A binder that meets the edge of a β-sheet has two chemical problems to solve. Its backbone must satisfy a row of hydrogen-bond donors and acceptors, while its side chains must suit the mixture of hydrophobic and charged groups on either side. Here the edge belonged to a DUF4062 domain-containing protein from Thermococcaceae.

Target sequence: MFGIFKKKKKRGPLVYLSEPTLLYHTKTERIILEIIEEKLNSTNVIKPSDYGLRDISDRIAEVDYVVAVAIKGKFSSLVCREVSKAKKFKKKIYTLDIARDLNSIIYVFSEGIPEHIEWLDERQTQEFFNEFLAKDFIGASFKGFFLGYRNHEW

Starting minibinder, 89 residues: NKDNDNIIFIEVPLKITEEQKEVLEEVAEAAAKGMSLKEIEKALKKFRKKSGQKIKIKLKGNKIIVEFEDGAKLLIYRDKKGRIRAKFE

The two are predicted to dock like this:
Amino acid sequence: MFGIFKKKKKRGPLVYLSEPTLLYHTKTERIILEIIEEKLNSTNVIKPSDYGLRDISDRIAEVDYVVAVAIKGKFSSLVCREVSKAKKFKKKIYTLDIARDLNSIIYVFSEGIPEHIEWLDERQTQEFFNEFLAKDFIGASFKGFFLGYRNHEW
Amino acid sequence: NKDNDNIIFIEVPLKITEEQKEVLEEVAEAAAKGMSLKEIEKALKKFRKKSGQKIKIKLKGNKIIVEFEDGAKLLIYRDKKGRIRAKFE
Repeated sequence: MFGIFKKKKKRGPLVYLSEPTLLYHTKTERIILEIIEEKLNSTNVIKPSDYGLRDISDRIAEVDYVVAVAIKGKFSSLVCREVSKAKKFKKKIYTLDIARDLNSIIYVFSEGIPEHIEWLDERQTQEFFNEFLAKDFIGASFKGFFLGYRNHEW
Repeated sequence: NKDNDNIIFIEVPLKITEEQKEVLEEVAEAAAKGMSLKEIEKALKKFRKKSGQKIKIKLKGNKIIVEFEDGAKLLIYRDKKGRIRAKFE
């Protein structure tokens, strides 16, 4: 029975996944899809990681929901642009904020956009991603995660 | 190692109080240390004493229920895969 592959049928509302490019095709992306299925009852997801280098953000107009992924309370510049488009189209937005502390990873699913989310421009995104990748962000505390980081320097 | 990550899931409504945020941070930190539910309950009771928050904390079976003064209830439990979850009722 080689060559016969079971394909999962898409079900539920249409969801646009807006995520930083560093998450494309990762274990974290797979967990995000599990959360979407659990919380939004949907396996019907449009995500840029399926489309190579193409900008598919105009498809946000077609969706029922947008899930915007933050890393440590920060939207990358790409996510910022897609969220802005989602707001323009008056789409319902959920935020999935992801942080790491040593051997732990936290996923925080929220309706709307939490007040503490920082909207990074392209330069800030490059600096954040370079710091994130280079330092592996091991040992970061969850203190201030829900209260915001405005009283803490990066 | 990312393959051995302790995964924690938290679900929050659009608006939560500052007191509720403080409790969520305590839960997240305790869970990140690999604490059992019983140890998390003890950590929350210690936090209540330190912070002065008027919260009710109850370990009932396999879940912790935290009731806030405004009547909100935070449920903390392990899912079927043993991962800590927290959500408001």

All structures and outcomes were computed rather than measured, so each statement about binding is a prediction from a modelled interface.

At the start, the binder's first strand paired through N6, I8, I10 and V12 with the target backbone from N103 to F109. Its first helix lay against target residues S141 to L147. Each trial edited the best design so far, called the parent.

## Trial 1: Positions 11, 18 and 25

With E11→Y, E18→W and E25→M, predicted binding was much weaker. Binder E25 had hydrogen-bonded to the target backbone from G144 to L147, a role that methionine could not fill. The tyrosine gained a hydrogen bond to target E38 but gave up the salt bridge to target K39, and the tryptophan found no steady partner. The binder also shifted. Losing the carboxylates at 11 and 25 was a plausible cause, although neither loss was isolated.

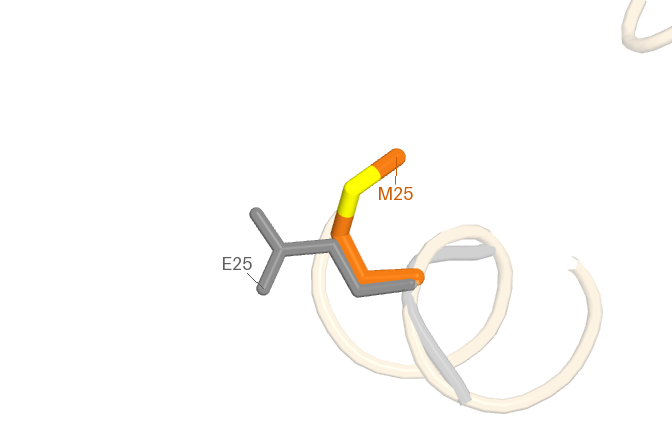
E25→M, with the old side chain gray and the new one orange; target residues, blue in other close-ups, are too distant to appear. Throughout, dashed lines are the polar contacts of just the one model drawn; some don't hold up in repeat predictions, and the text doesn't count them.

## Trial 2: Positions 12 and 24

The pair V12→E and L24→Y ranked far lower than the parent. Both original side chains had rested against target F146, and the valine also touched target V108. The variant could not be placed reliably, so its contacts were unknown. A charge in this nonpolar setting, or a bulkier ring beside it, may have disrupted the fit.

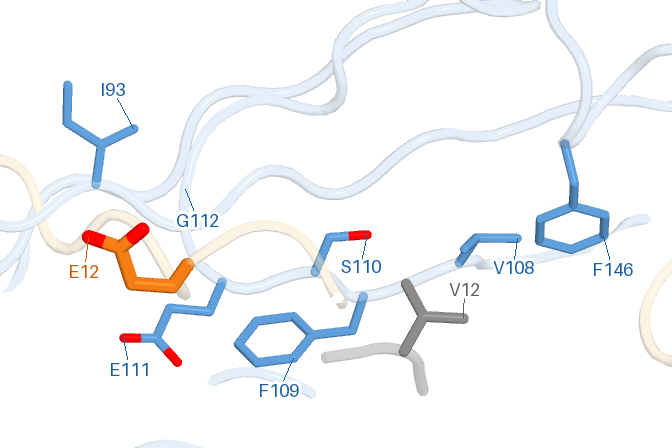
V12→E, overlaid on the parent's pose near target V108, S110 and F146.

## Trial 3: Position 16

The single edit I16→M improved the modelled interface and was carried forward. Neither side chain at this loop position held a steady contact with the target. Nearby binder L14 gained a contact with target G112, suggesting a loop adjustment, but the contacts offered no direct explanation.

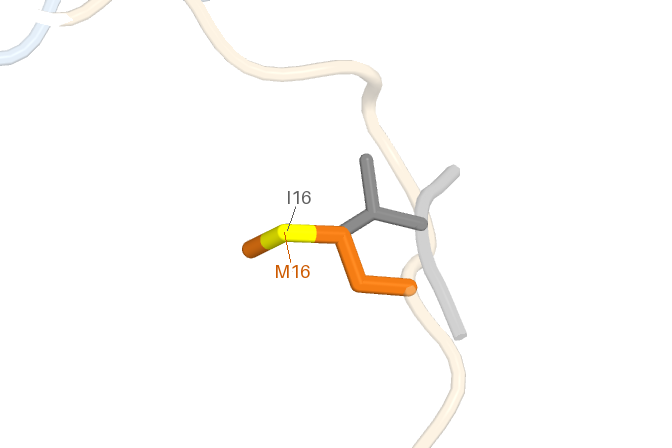
I16→M, with no target residue near enough to be drawn.

## Trial 4: Positions 10, 12 and 14

A variant carrying I10→A, V12→W and L14→M was predicted to bind far worse. In the parent, binder I10 lay against target I106, V12 against target V108 and S110, and L14 against target G112 and I113. No dependable pose emerged afterwards. Shrinking one strand side chain while greatly enlarging another may have undermined the backbone pairing at both.

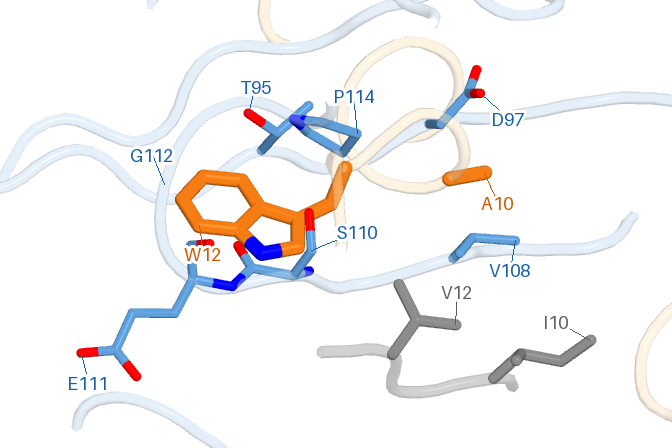
V12→W and I10→A, overlaid on the parent's pose near target V108 and S110.

## Trial 5: Positions 6, 9 and 32

Together, N6→K, F9→I and A32→S left predicted binding about the same, and the parent was retained. The lysine lost the asparagine's hydrogen bond to target S104 but still paired through its backbone. Isoleucine reached target I35 and Y107 as phenylalanine had, suggesting that the ring was dispensable. Binder position 32 exchanged a backbone hydrogen bond to target S104 for contact with target F142.

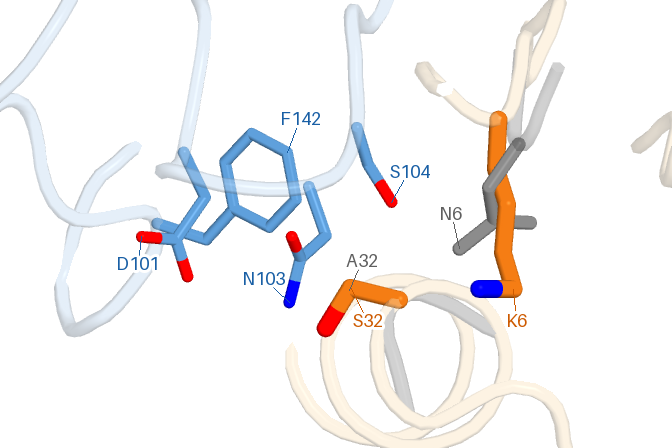
N6→K and A32→S, with target D101, N103, S104 and F142.

## Trial 6: Positions 2, 6 and 12

After K2→D, N6→W and V12→F, the modelled interface deteriorated sharply. Binder K2 had only grazed target K27, whereas N6 and V12 belonged to the paired strand. The new arrangement was too uncertain to interpret. As in trial 4, an aromatic ring may have been too large for the space beside target V108 and S110, though the other edits could have contributed.

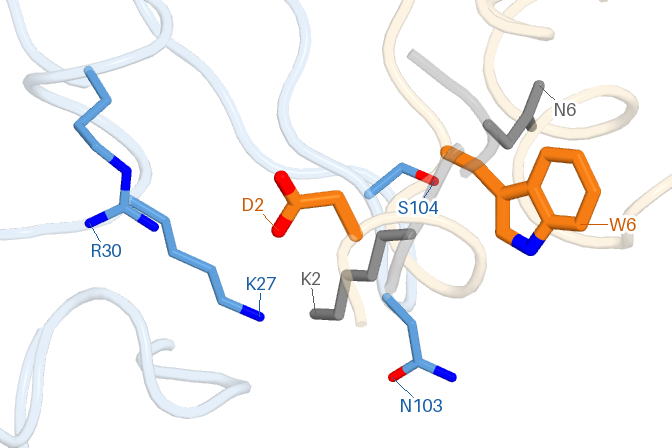
N6→W and K2→D, with target K27, R30, N103 and S104.

## Trial 7: Positions 9, 14 and 28

The combination F9→I, L14→G and A28→I ranked higher and became the parent. On the binder helix, alanine had scarcely reached target I106, while the longer isoleucine settled against it. Binder I9 preserved the contacts with target I35 and Y107. Glycine gave up the leucine's contacts with target G112 and I113, and binder I10 lost touch with target I106. The new hydrophobic contact from the helix may have outweighed these losses, but no edit was tested alone.

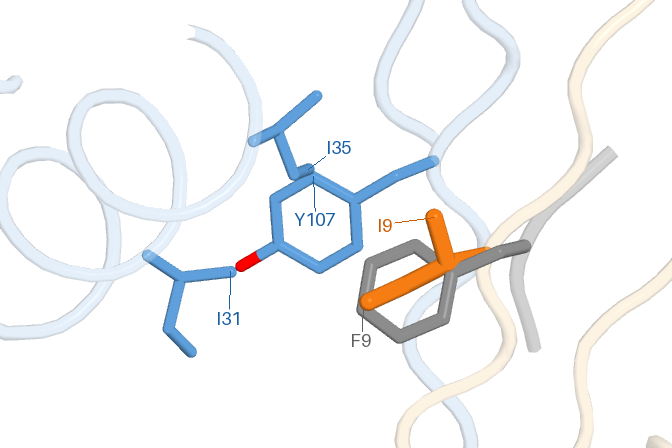
F9→I, with target I31, I35 and Y107.

## Trial 8: Positions 10 and 31

The predicted effect of I10→N with A31→T was strongly negative. Binder I10 had paired with target Y107 and F109 while its side chain met target V108; binder A31 had only brushed target S104. The variant had no well-defined placement. Asparagine, like the alanine in trial 4, is less hydrophobic and less suited to a strand than isoleucine, which could account for both results.

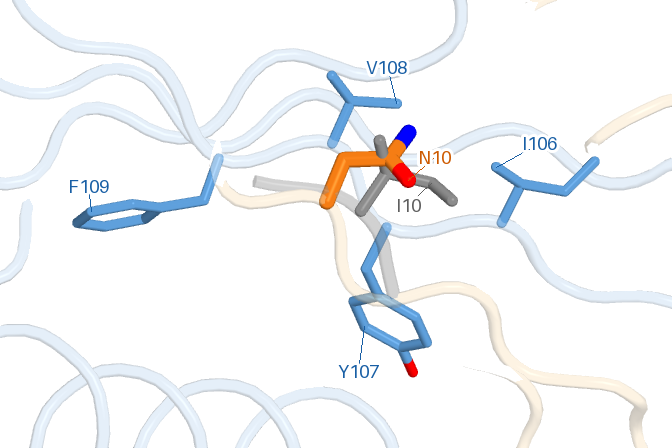
I10→N, overlaid on the parent's pose beside target I106, Y107, V108 and F109.

## Trial 9: Positions 32 and 85

Predicted binding was stronger with A32→K and R85→N, and both edits were carried forward. Alanine had offered a backbone hydrogen bond to target S104. Lysine instead lay against target I106 and formed a salt bridge with target D101, a setting suited to a hydrocarbon chain with a charged tip. Replacing binder R85 sacrificed a salt bridge to target E38 but removed a positive charge close to target K39. Binder E11 also gained contact with target F109. Either edit, or both, could have helped.

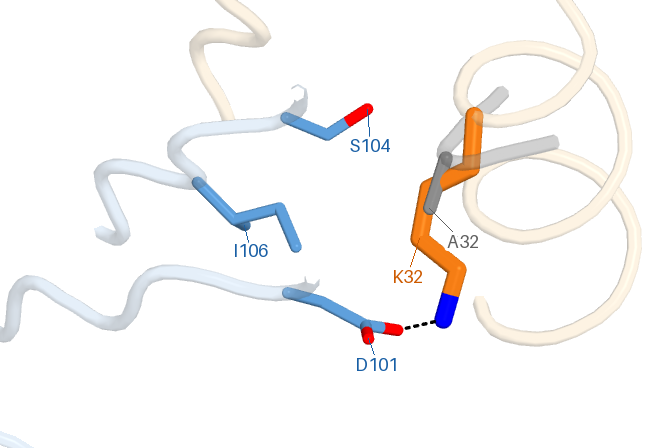
A32→K, with target D101, S104 and I106.

## Trial 10: Position 32

On its own, K32→F ranked far lower. The ring touched target S104, I106 and F142, but the salt bridge to target D101 disappeared. The binder moved, gaining some contacts elsewhere while its I7 lost target I31. This isolated edit suggested that hydrophobic bulk could not substitute for the lysine's charge and flexibility.

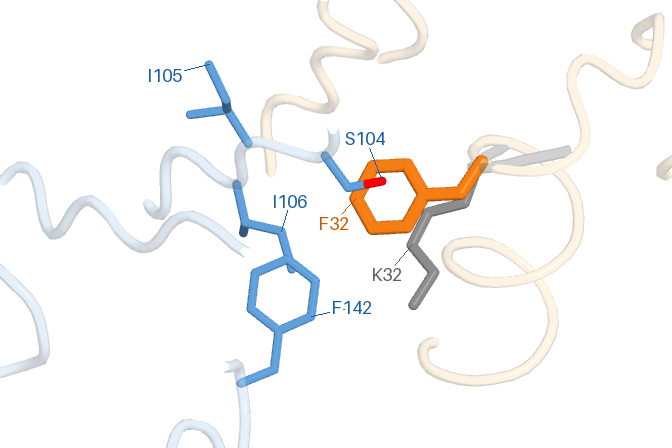
K32→F, with target S104, I105, I106 and F142.

## Trial 11: Positions 6, 8 and 32

The variant with N6→I, I8→Y and K32→H was predicted to bind worse. Backbone pairing survived at both strand positions, and the tyrosine still met target I106. However, binder position 6 lost its hydrogen bond to target S104, and histidine touched target F142 in place of D101 and I106. Histidine is shorter than lysine and mostly uncharged, so the missing salt bridge probably contributed.

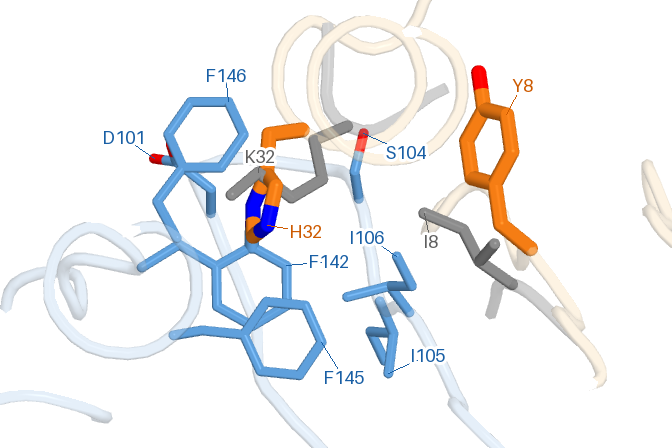
K32→H and I8→Y, with target D101, I106 and F142 among the surrounding residues.

## Trial 12: Positions 1 and 12

With N1→E and V12→I, the ranking was essentially unchanged, and neither edit was kept. Where asparagine had touched target K27, glutamate formed hydrogen bonds with target T26, K27 and T28, perhaps worth little at a flexible terminus. Isoleucine reproduced the valine's contacts with target V108, F109 and S110. Unlike the earlier replacements there, it preserved a compact, β-branched, nonpolar shape.

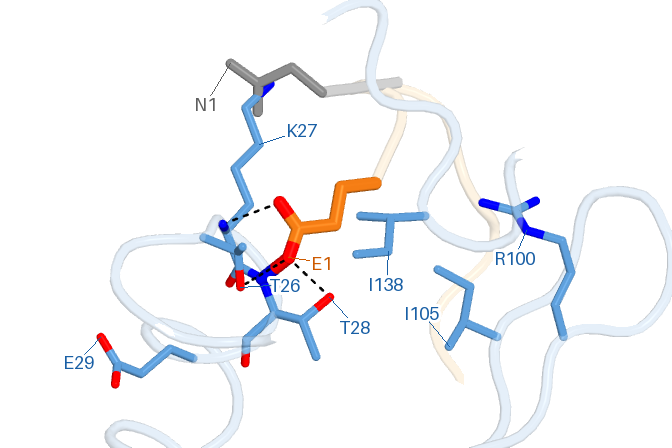
N1→E, with target T26, K27, T28 and their neighbours.

## Trial 13: Positions 5, 7 and 8

The edits D5→T, I7→V and I8→T weakened predicted binding. Binder position 5 lost its salt bridge to target R100, and the shorter valine kept target Y107 but no longer reached target I31. Binder T8 retained the backbone pairing and the contact with target I106, although with a more polar side chain. Intact pairing apparently did not make up for the side-chain losses.

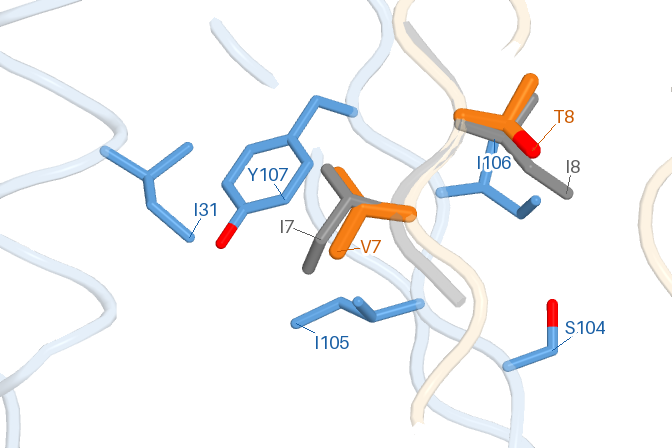
I8→T and I7→V, with target I31, I106, Y107 and their neighbours.

## Trial 14: Position 3

The predicted effect of D3→N was neutral, so the parent stood. Aspartate had made only marginal contact with target K27, to which the new residue formed a backbone hydrogen bond. Binder E25 also gained contact with target F146 and a salt bridge to target R150. The contacts did not explain why these additions brought no benefit.

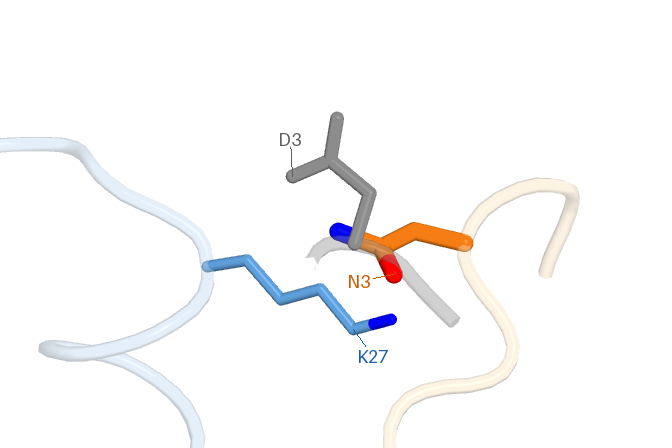
D3→N beside target K27.

## Trial 15: Positions 11, 32 and 81

Combining E11→L, K32→Q and K81→Y made the modelled interface deteriorate greatly. Each edit removed a salt bridge, to target K39, D101 and E34 respectively. The replacements stayed with those partners, leucine and tyrosine by close contact and glutamine by hydrogen bonding. Proximity thus seemed a poor substitute for complementary charge, although the cost could not be divided among the edits.

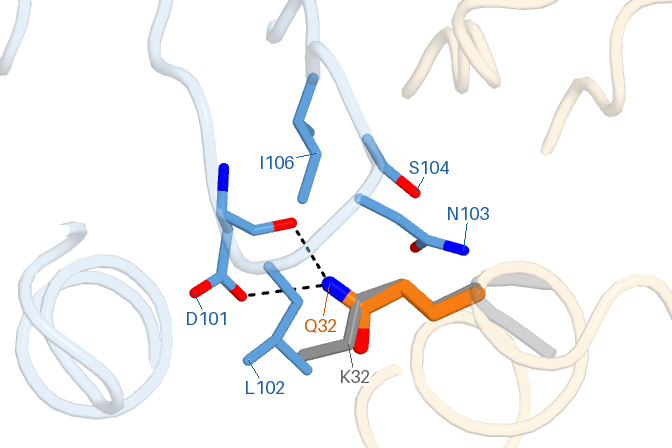
K32→Q, with target D101, L102, N103, S104 and I106.

## Trial 16: Positions 1 and 7

For N1→A with I7→F, predicted binding was far weaker. Alanine lost the contact with target K27, while phenylalanine kept the isoleucine's partners, target I31 and Y107, and added target I105. The ring may have fitted awkwardly between the target's helix and strand, but these modest contact changes left the size of the decline unexplained.

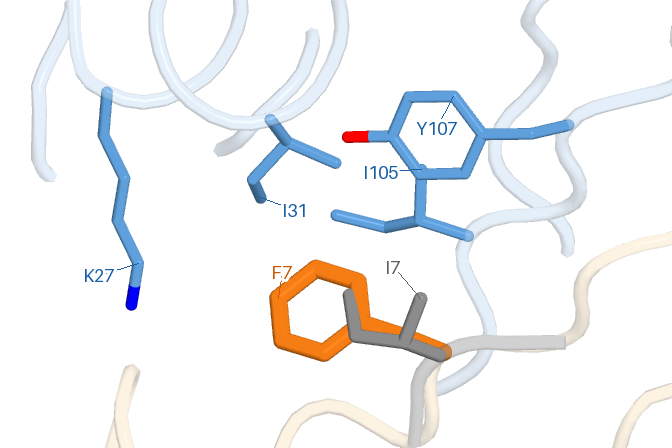
I7→F, with target K27, I31, I105 and Y107.

## Trial 17: Positions 32, 77 and 83

The set K32→T, Y77→K and R83→H ranked lower. Threonine touched target S104 and I106 but lacked the salt bridge to target D101, and histidine lost the arginine's salt bridge to target E34. Binder position 77 went from a glancing contact with target K39 to no steady contact, and the binder changed position. Lost charge pairing was again a reasonable inference.

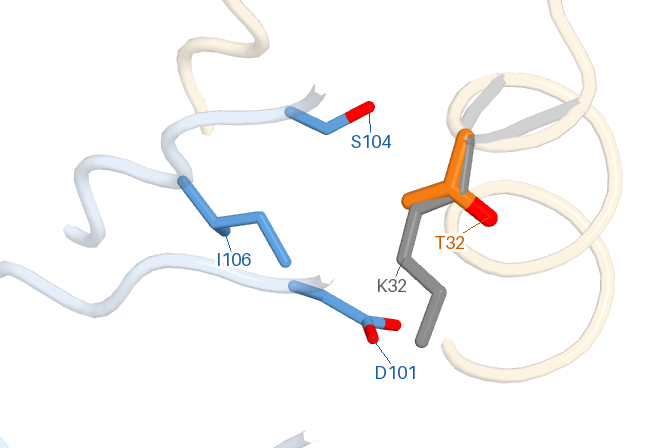
K32→T, with target D101, S104 and I106.

## The resulting design

The best design came from trial 9 and carried F9→I, L14→G, I16→M, A28→I, A32→K and R85→N. It ranked far higher than the start, and its interface was predicted with confidence.

Final sequence: NKDNDNIIIIEVPGKMTEEQKEVLEEVIEAAKKGMSLKEIEKALKKFRKKSGQKIKIKLKGNKIIVEFEDGAKLLIYRDKKGRINAKFE

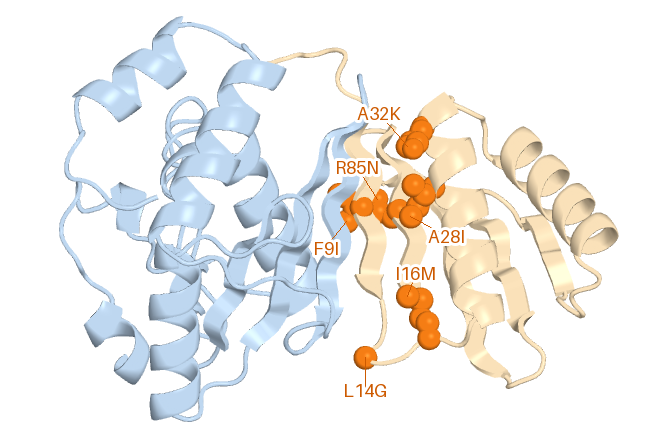
The final complex, with the target pale blue, the binder pale orange and the side chains that differ from the start as orange spheres.

For this target, the predictions favored a binder strand paired through positions 6, 8, 10 and 12 with target N103, I105, Y107 and F109. Its preferred side chains were β-branched and hydrophobic: isoleucine at 7 to 10, facing target I31, I35, I106, Y107 and V108, and valine or isoleucine at 12.

Around the strand, they favored complementary charges. The clearest case was binder K32, reaching past target I106 to D101. Grouped edits also supported acidic binder residues at 5 and 11, opposite target R100 and K39, and basic ones at 81 and 83, opposite target E34.

The predictions argued against replacing those charges with neutral groups. On the less certain evidence of combined edits, they also disfavored a small or polar residue at binder position 10, an acidic or aromatic one at 12, and an aromatic ring at 7.